The binder covers a mostly β-strand surface of the CRISPR-associated endoribonuclease Cas2, where hydrophobic side chains lie beside a cluster of acidic residues. It is a 94-residue minibinder, and it meets this surface with its third and fourth helices. All structures and binding outcomes here are computed rather than measured.

Target sequence: MYLIVVYDVDVSRVNSVRKTLRQFLNWIQNSVFEGELAESDFLELKDRLKKITKGEDSIIFFKFKAKYSFEKIIVGKDKSPVDNLI

Starting binder sequence: DKVREKLIEKLYQIIEIMREGLRTGDKEEMIRKIQEVFAEMERIAKEANDKKGRRRVRALKRAVMYYLEEADIDPDEGIEIAIEIVKQAIEMLQ

Modelled complex:
């Protein structure tokens, strides 16, 4: 599955959350990570993050079946018969 | 509750603004309107003393604005990703 992860956590925990996320996903910018994960790795990531966060922290996982929603749009433009005729 | 229902309504507004941006091509107006709705959502969460909800709104806004303004991808693709992000946020609140 392809994940986009964003968070807003207390400053005392932000370095631990970032360090954990870097082990599984690609850092994109401040508080934003993305990448492809197997379901077992996603469950492990959630478990680790749950152990190091508190109730007021927010971590949100947006799930995509694959990177296909981005690559499909780009490939569709590149594979268009109109583009090939031009 | 009423706060959650109000936040869900605002998220649907954001989706409609983005759909309109796709139709018109006016990305700057789309972004301006979306930022206004996110600011209203933060005020709603603040007035409810919902600290976690405020953090959630801020985190969601970061994701949406990244794909609308910062990501090195086709602008229309960025809007479609942002729409899906907001749809998933609605599902989490329901």
């Amino acid at each position: 599955m392809y994940l986009i992860v964003v968070y807003d956590v207390d400053v005392s925990r932000v370095n631990s959350v970032r360090k954990t996320l870097r082990q599984f996903l690609n850092w994109i910018q401040n508080s934003v990570f993305e990448g492809e994960l197997a379901e077992s790795d996603f469950l492990e990531l959630k478990d680790r993050l749950k152990k190091i966060t508190k109730g007021e922290d927010s971590i949100i996982f947006f799930k995509f079946k694959a990177k296909y929603s981005f690559e499909k749009i780009i490939v569709g433009k590149d594979k268009s018969p109109v583009d090939n005729l031009i | 509750d009423k706060v959650r229902e109000k936040l869900i309504e605002k998220l649907y507004q954001i989706i409609e603004i983005m759909r309109e941006g796709l139709r018109t091509g006016d990305k700057e107006e789309m972004i301006r309107k979306i930022q206004e709705v996110f600011a209203e959502m933060e005020r709603i969460a603040k007035e409810a003393n919902d600290k976690k909800g405020r953090r959630r709104v801020r985190a969601l806004k970061r994701a949406v604005m990244y794909y609308l303004e910062e990501a090195d991808i086709d602008p229309d693709e960025g809007i479609e990703i942002a729409i899906e992000i907001v749809k998933q946020a609605i599902e989490m609140l329901q």

Each trial makes one mutation in the parent, the best design up to that point.

## Trial 1: A89M

The binder's A89, on helix 4, only grazes the target's F62. Does the A89M variant show enhanced predicted affinity over the parent?

Yes, enhanced, and it becomes the parent. M89 rests on the target's I60, while the binder's R56 gives up its packing there. The longer nonpolar side chain probably reaches hydrophobic surface that alanine leaves poorly covered.

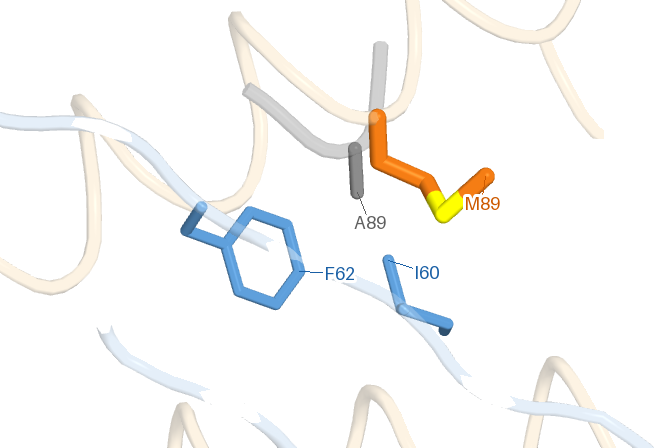
A89M beside the target's I60 and F62, with the old side chain gray, the new one orange and target residues blue. In every panel, a dashed line is a polar contact in that particular model; the description keeps to bonds found in a majority of the models.

## Trial 2: K52E

On helix 3, the binder's K52 lies against the target's E56 and hydrogen-bonds to the backbone of G55 and D57. Would the K52E variant be expected to bind more weakly than the parent, or more strongly?

Probably neither, so the parent stays. E52 still touches E56 but makes neither hydrogen bond. Those bonds, perhaps exposed to water, appear to add little.

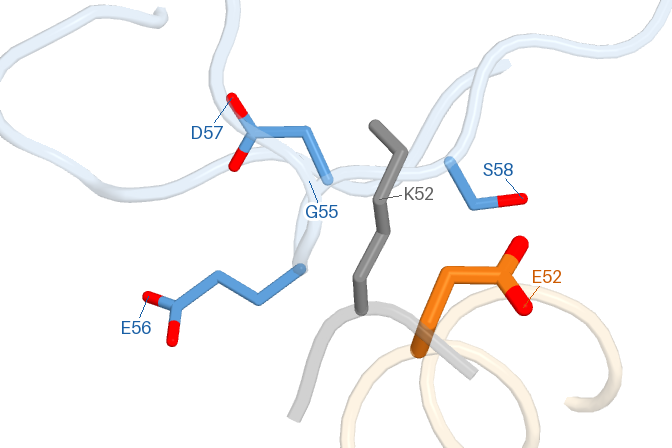
K52E near the target's G55, E56, D57 and S58.

## Trial 3: R55M

The binder's R55, on helix 3, forms salt bridges with the target's D8 and D10, hydrogen-bonds to the V9 backbone and presses against D8, V9 and D57. Is the R55M variant predicted to outperform the parent at binding?

No, it underperforms badly. M55 still touches D8 and V9, and the binder's R56 returns to the target's I60, but the salt bridges and hydrogen bond vanish. Length alone seems a poor substitute for positive charge among these aspartates.

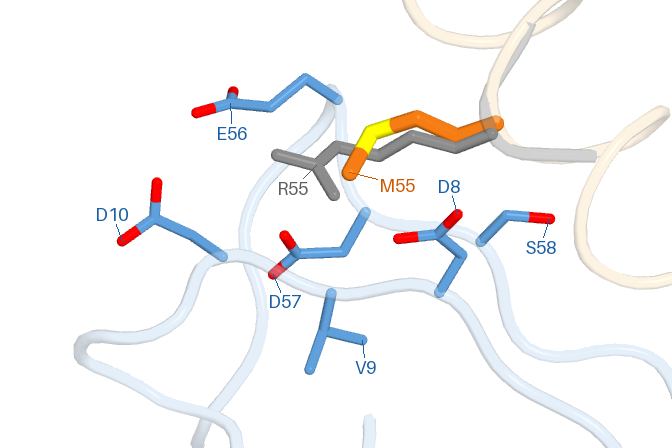
R55M with the target's D8, V9, D10 and D57.

## Trial 4: N49G

The binder's N49 sits in a loop, with no lasting target contact. Is the modelled interaction likely to be reinforced by N49G?

No, it is likely left as is, and the parent stays. G49 makes no contact either, and the loop appears to tolerate glycine's flexibility.

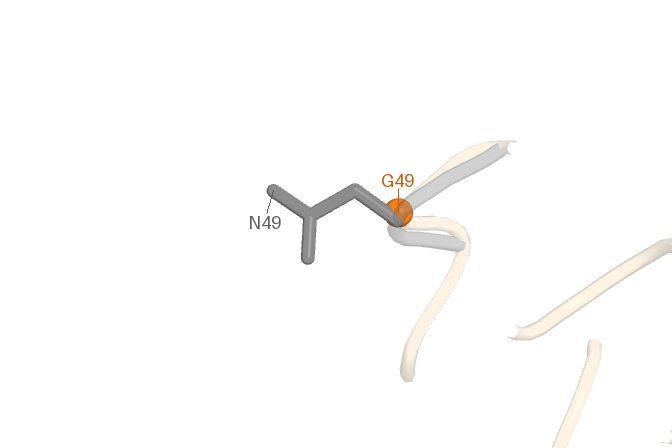
N49G, with no target residue close enough to draw.

## Trial 5: R56K

The binder's R56, on helix 3, now only brushes the target's S58 and I60. Assume R56K is introduced: is binding predicted to drop?

Yes, it is predicted to drop, despite the conserved charge. K56 settles against I60, and the binder's R55 loses its salt bridge to the target's D10. Lysine may suit this hydrophobic spot poorly and unsettle its neighbor.

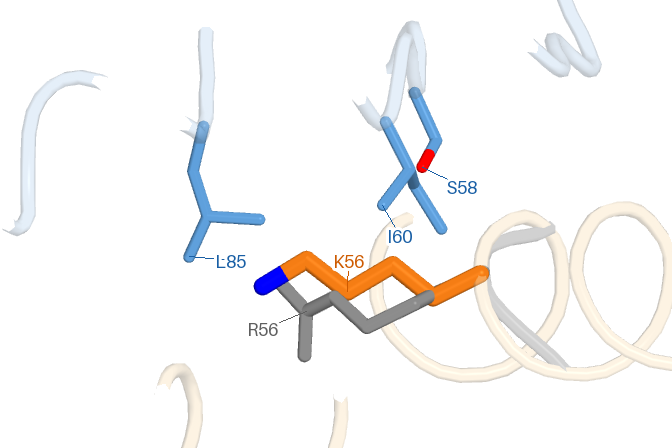
R56K near the target's S58, I60 and L85.

## Trial 6: D72Y

The binder's D72 is a loop residue with no steady hold on the target. Does the D72Y variant show enhanced computed affinity over the parent?

No, the two are comparable, and the parent stays. Y72 finds no stable partner, so its ring presumably buries little target surface.

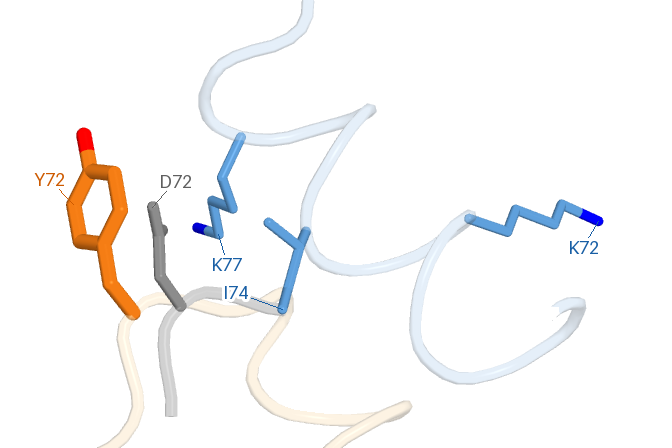
D72Y with the target's K72, I74 and K77.

## Trial 7: D72F

D72F replaces the same uninvolved binder aspartate with a wholly nonpolar ring. Would predicted binding be weaker than the parent's, or stronger?

Most likely about equal, leaving the parent unchanged. Like tyrosine, F72 forms no lasting contact, suggesting that this loop position offers aromatic side chains little.

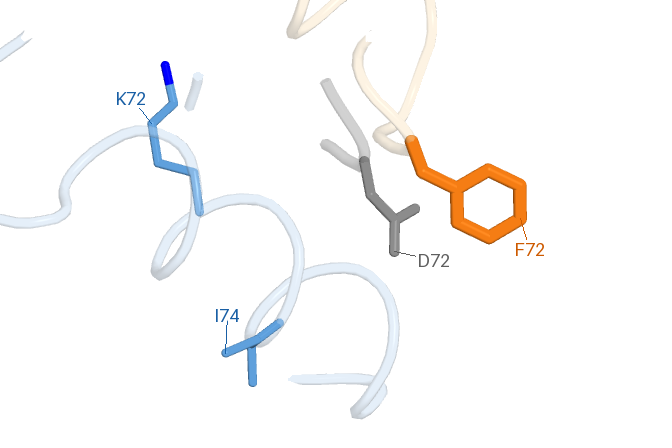
D72F with the target's K72 and I74.

## Trial 8: R55V

R55V puts a short, branched side chain where the binder's arginine bridges the target's D8 and D10. Does this variant outperform the parent in modelled binding?

No, it falls far short. V55 touches D8 and S58 without any salt bridge. The binder's K52, R58 and A59 also lose their packing on the target's E56, D8 and Y7, respectively. Losing the arginine seems to loosen this whole stretch of helix 3.

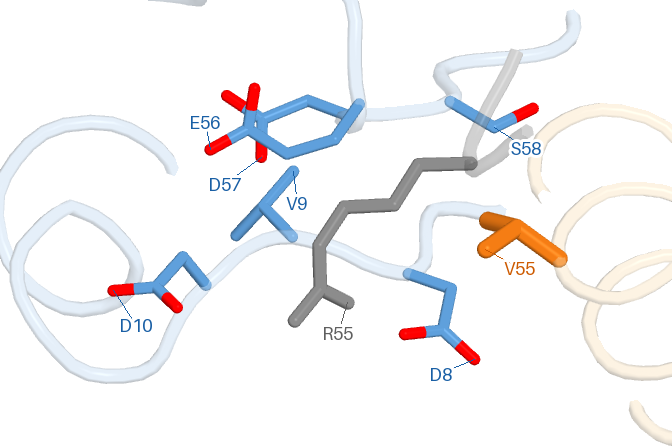
R55V with the target's D8, V9, D10 and S58.

## Trial 9: I85Q

The binder's I85, on helix 4, leans on the target's F62. Is I85Q likely to reinforce the predicted interaction?

No, it is likely to undermine it severely. The variant cannot be placed on the target with confidence, so its contacts are unknown. A plausible cause is that a polar amide is costly to bury against phenylalanine.

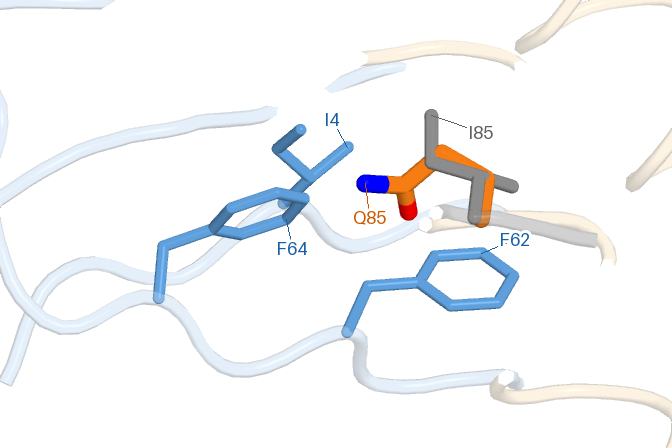
I85Q, laid onto the parent's pose, with the target's I4, F62 and F64.

## Trial 10: R55N

R55N offers a small polar amide in place of the binder arginine that pairs with the target's D8 and D10. If it is introduced, is binding predicted to drop?

Yes, though less steeply than with methionine or valine. N55 touches D8 and hydrogen-bonds to the target's E56 backbone. The binder's R56 regains the target's I60, while R58 stops packing against D8. The new hydrogen bond may soften the loss, but no uncharged replacement tried matches arginine.

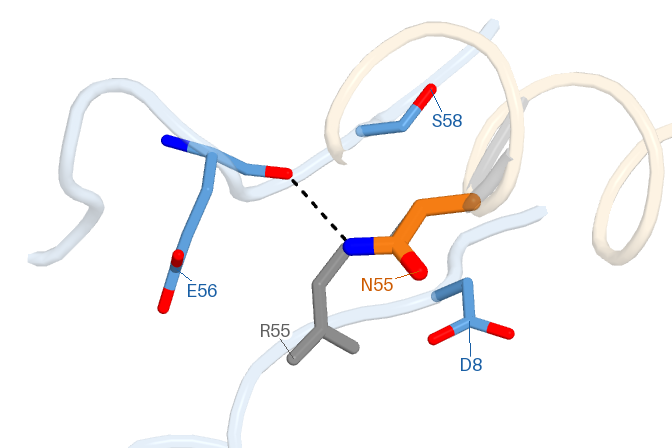
R55N with the target's D8, E56 and S58.

## Trial 11: P75Y

The binder's P75, on helix 4, makes no sustained target contact. Does the P75Y variant show enhanced predicted affinity over the parent?

No, it is comparable, and the parent stands. Y75 also stays clear of the target, probably too distant for its bulk to matter.

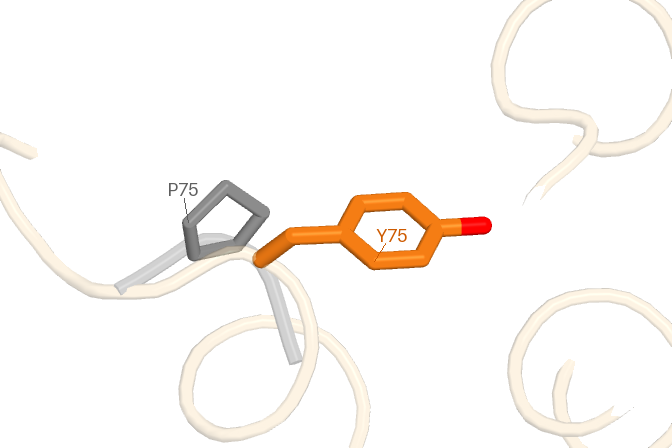
P75Y, with no target residue near enough to show.

## Trial 12: E40Q

The binder's E40 lies on helix 2, away from the interface. Would the E40Q variant be expected to bind more weakly or more strongly than the parent?

Probably neither, so it is not kept. Q40 is equally out of contact, and removing so remote a charge appears to matter little.

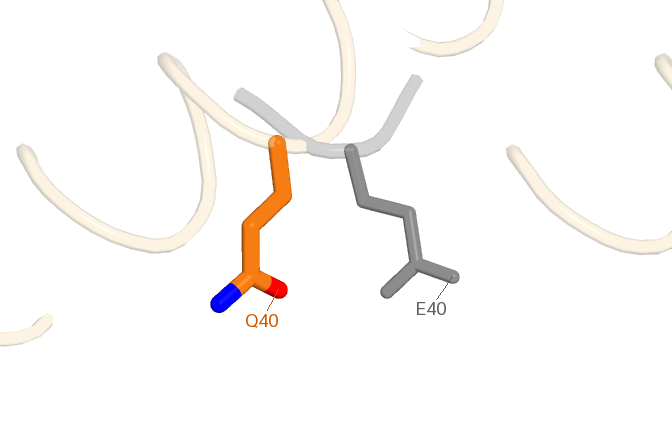
E40Q, with no target residue within drawing range.

## Trial 13: R56A

R56A trims the binder arginine that skims the target's S58 and I60 down to a methyl group. Is the variant predicted to outperform the parent at binding?

Yes, it outperforms, and A89M+R56A becomes the parent. A56 skims the same residues, so the contacts do not explain the gain. Given the lysine result, a long charged chain may be a burden here, and alanine also favors a helix.

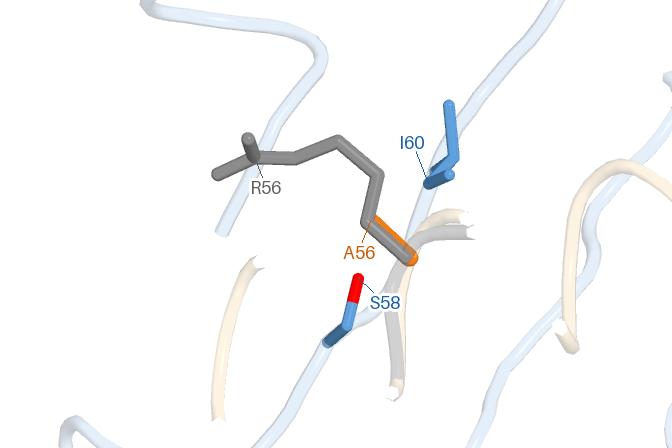
R56A beside the target's S58 and I60.

## Trial 14: R62Y

On helix 3, the binder's R62 forms a salt bridge with the target's D8, hydrogen-bonds to the Y7 backbone and touches S31. Is the computed interaction likely to be reinforced by R62Y?

No, it is likely left as is, and the parent stays. Y62 lies against V6, D8 and S31 and hydrogen-bonds to D8. The binder's E70 gains contact with the target's Q29, while its Y67, E80 and I81 lose contacts with the target's E34, F70 and Y68, respectively. Gains and losses may simply cancel.

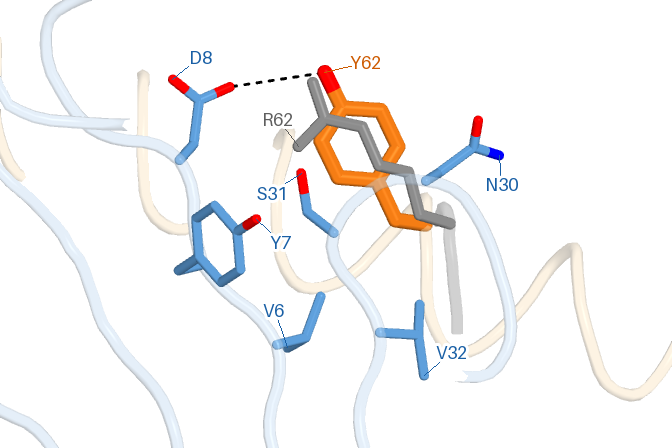
R62Y with the target's V6, Y7, D8 and S31.

## Trial 15: E91F

The binder's E91, on helix 4, has no regular partner on the target. Assume E91F is introduced: is binding predicted to drop?

No, it is predicted to stay level, and the parent is retained. F91 just grazes the target's K77 and D78, charged residues that probably offer a ring little.

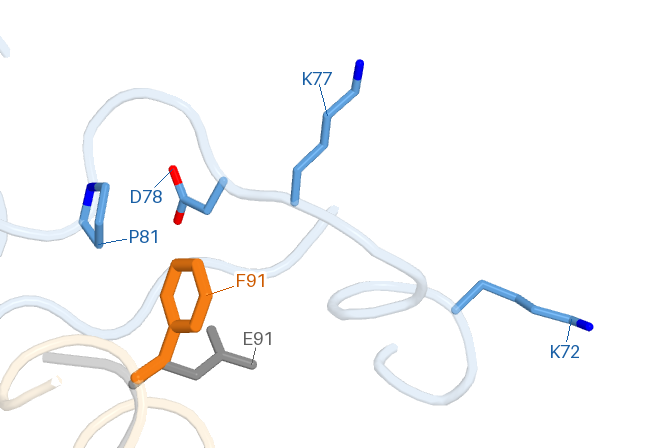
E91F near the target's K72, K77, D78 and P81.

## Trial 16: M89R

The binder's M89 rests on the target's I60. Does the M89R variant show enhanced modelled affinity over the parent?

No, it is greatly diminished. R89 still reaches I60, but probably pays for bringing a charge onto hydrophobic surface. Along helix 4, the binder's E80 leaves the target's F70, and its I81 trades the target's Y68 for I74.

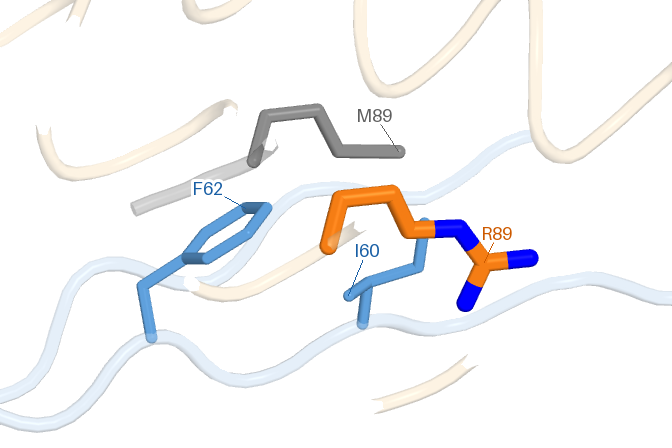
M89R beside the target's I60 and F62.

## Trial 17: A63L

The binder's A63, on helix 3, touches the target's V6. Would the A63L variant be expected to bind more weakly than the parent, or more strongly?

More strongly, most likely, and A89M+R56A+A63L becomes the parent. L63 nestles among the target's I4, V6, V32 and F62, apparently filling a hydrophobic hollow. That seems to outweigh the binder's loss of Y67's hydrogen bond to the target's E34 and E80's contact with the target's F70.

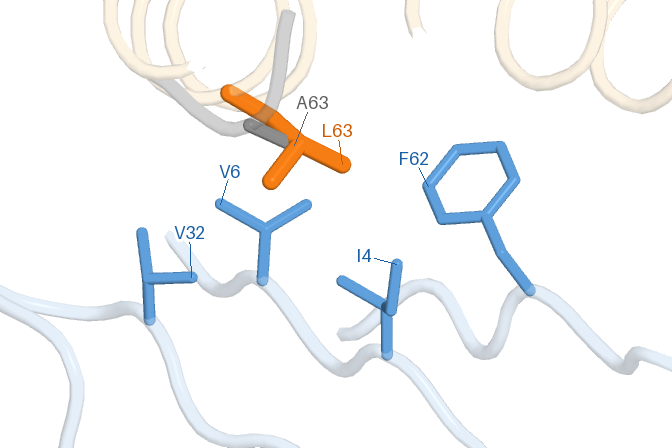
A63L among the target's I4, V6, V32 and F62.

## Trial 18: R62N

R62N shortens and neutralizes the binder arginine that engages the target's Y7, D8 and S31. Does this variant outperform the parent in predicted binding?

No, they perform alike, and the parent stays. N62 hydrogen-bonds instead to the target's Q29 and the N30 backbone, and the binder's I81 picks up the target's I74. As with tyrosine, other contacts seem able to replace this salt bridge.

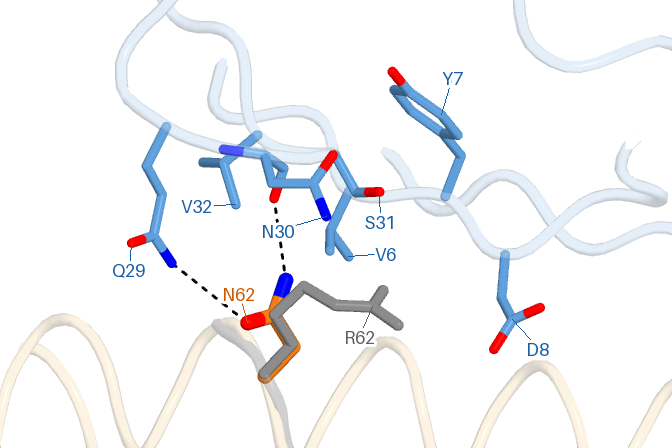
R62N with the target's Y7, D8, Q29, N30 and S31.

## Trial 19: A59V

The binder's A59, on helix 3, sits against the target's V6 and Y7. Is A59V likely to reinforce the modelled interaction?

No, it is likely to undermine it heavily, so the parent stays. V59 additionally touches the target's D8, and the binder's R55 gains a salt bridge to the target's D57. However, R55 loses its hydrogen bond to the V9 backbone, and the binder's K52 lets go of the target's E56 and D57. Valine probably crowds a tight spot and displaces the helix.

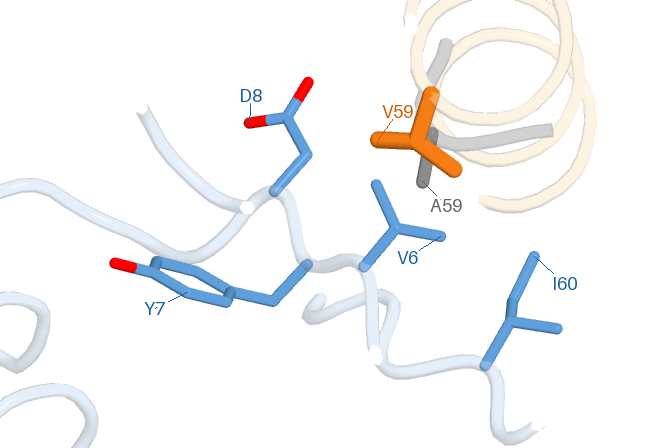
A59V with the target's V6, Y7, D8 and I60.

## What the target favors

The best design is A89M+R56A+A63L, with a confidently modelled interface and far better predicted binding than the start.

Final binder sequence: DKVREKLIEKLYQIIEIMREGLRTGDKEEMIRKIQEVFAEMERIAKEANDKKGRRAVRALKRLVMYYLEEADIDPDEGIEIAIEIVKQMIEMLQ

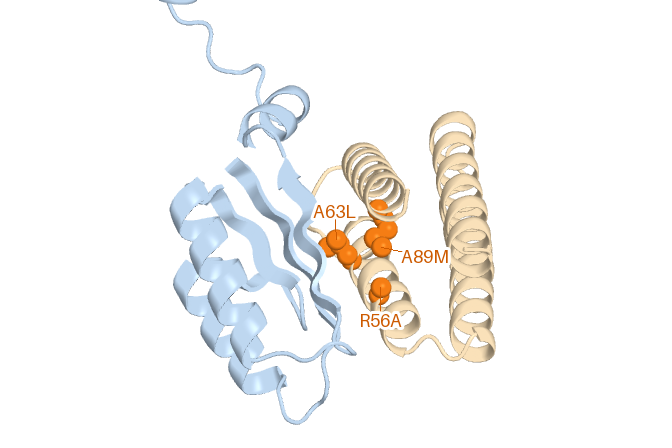
The final complex, with the target pale blue, the binder pale orange and the mutated side chains as orange spheres.

The predictions favor nonpolar side chains over the target's hydrophobic strands: leucine at binder position 63 among I4, V6, V32 and F62, isoleucine at 85 on F62, and methionine at 89 on I60. Glutamine at 85 and arginine at 89 are best avoided. Size matters too, with alanine preferred over valine at 59 and over arginine or lysine at 56.

At the acidic cluster, they favor arginine at binder position 55, pairing with the target's D8 and D10. Positions 52 and 62 are more forgiving, and the mutations tried at 40, 49, 72, 75 and 91 make little predicted difference. The binder's R58, Y66, Y67, E70, I81, E84, Q88 and M92 complete the interface, though their individual contributions are untested.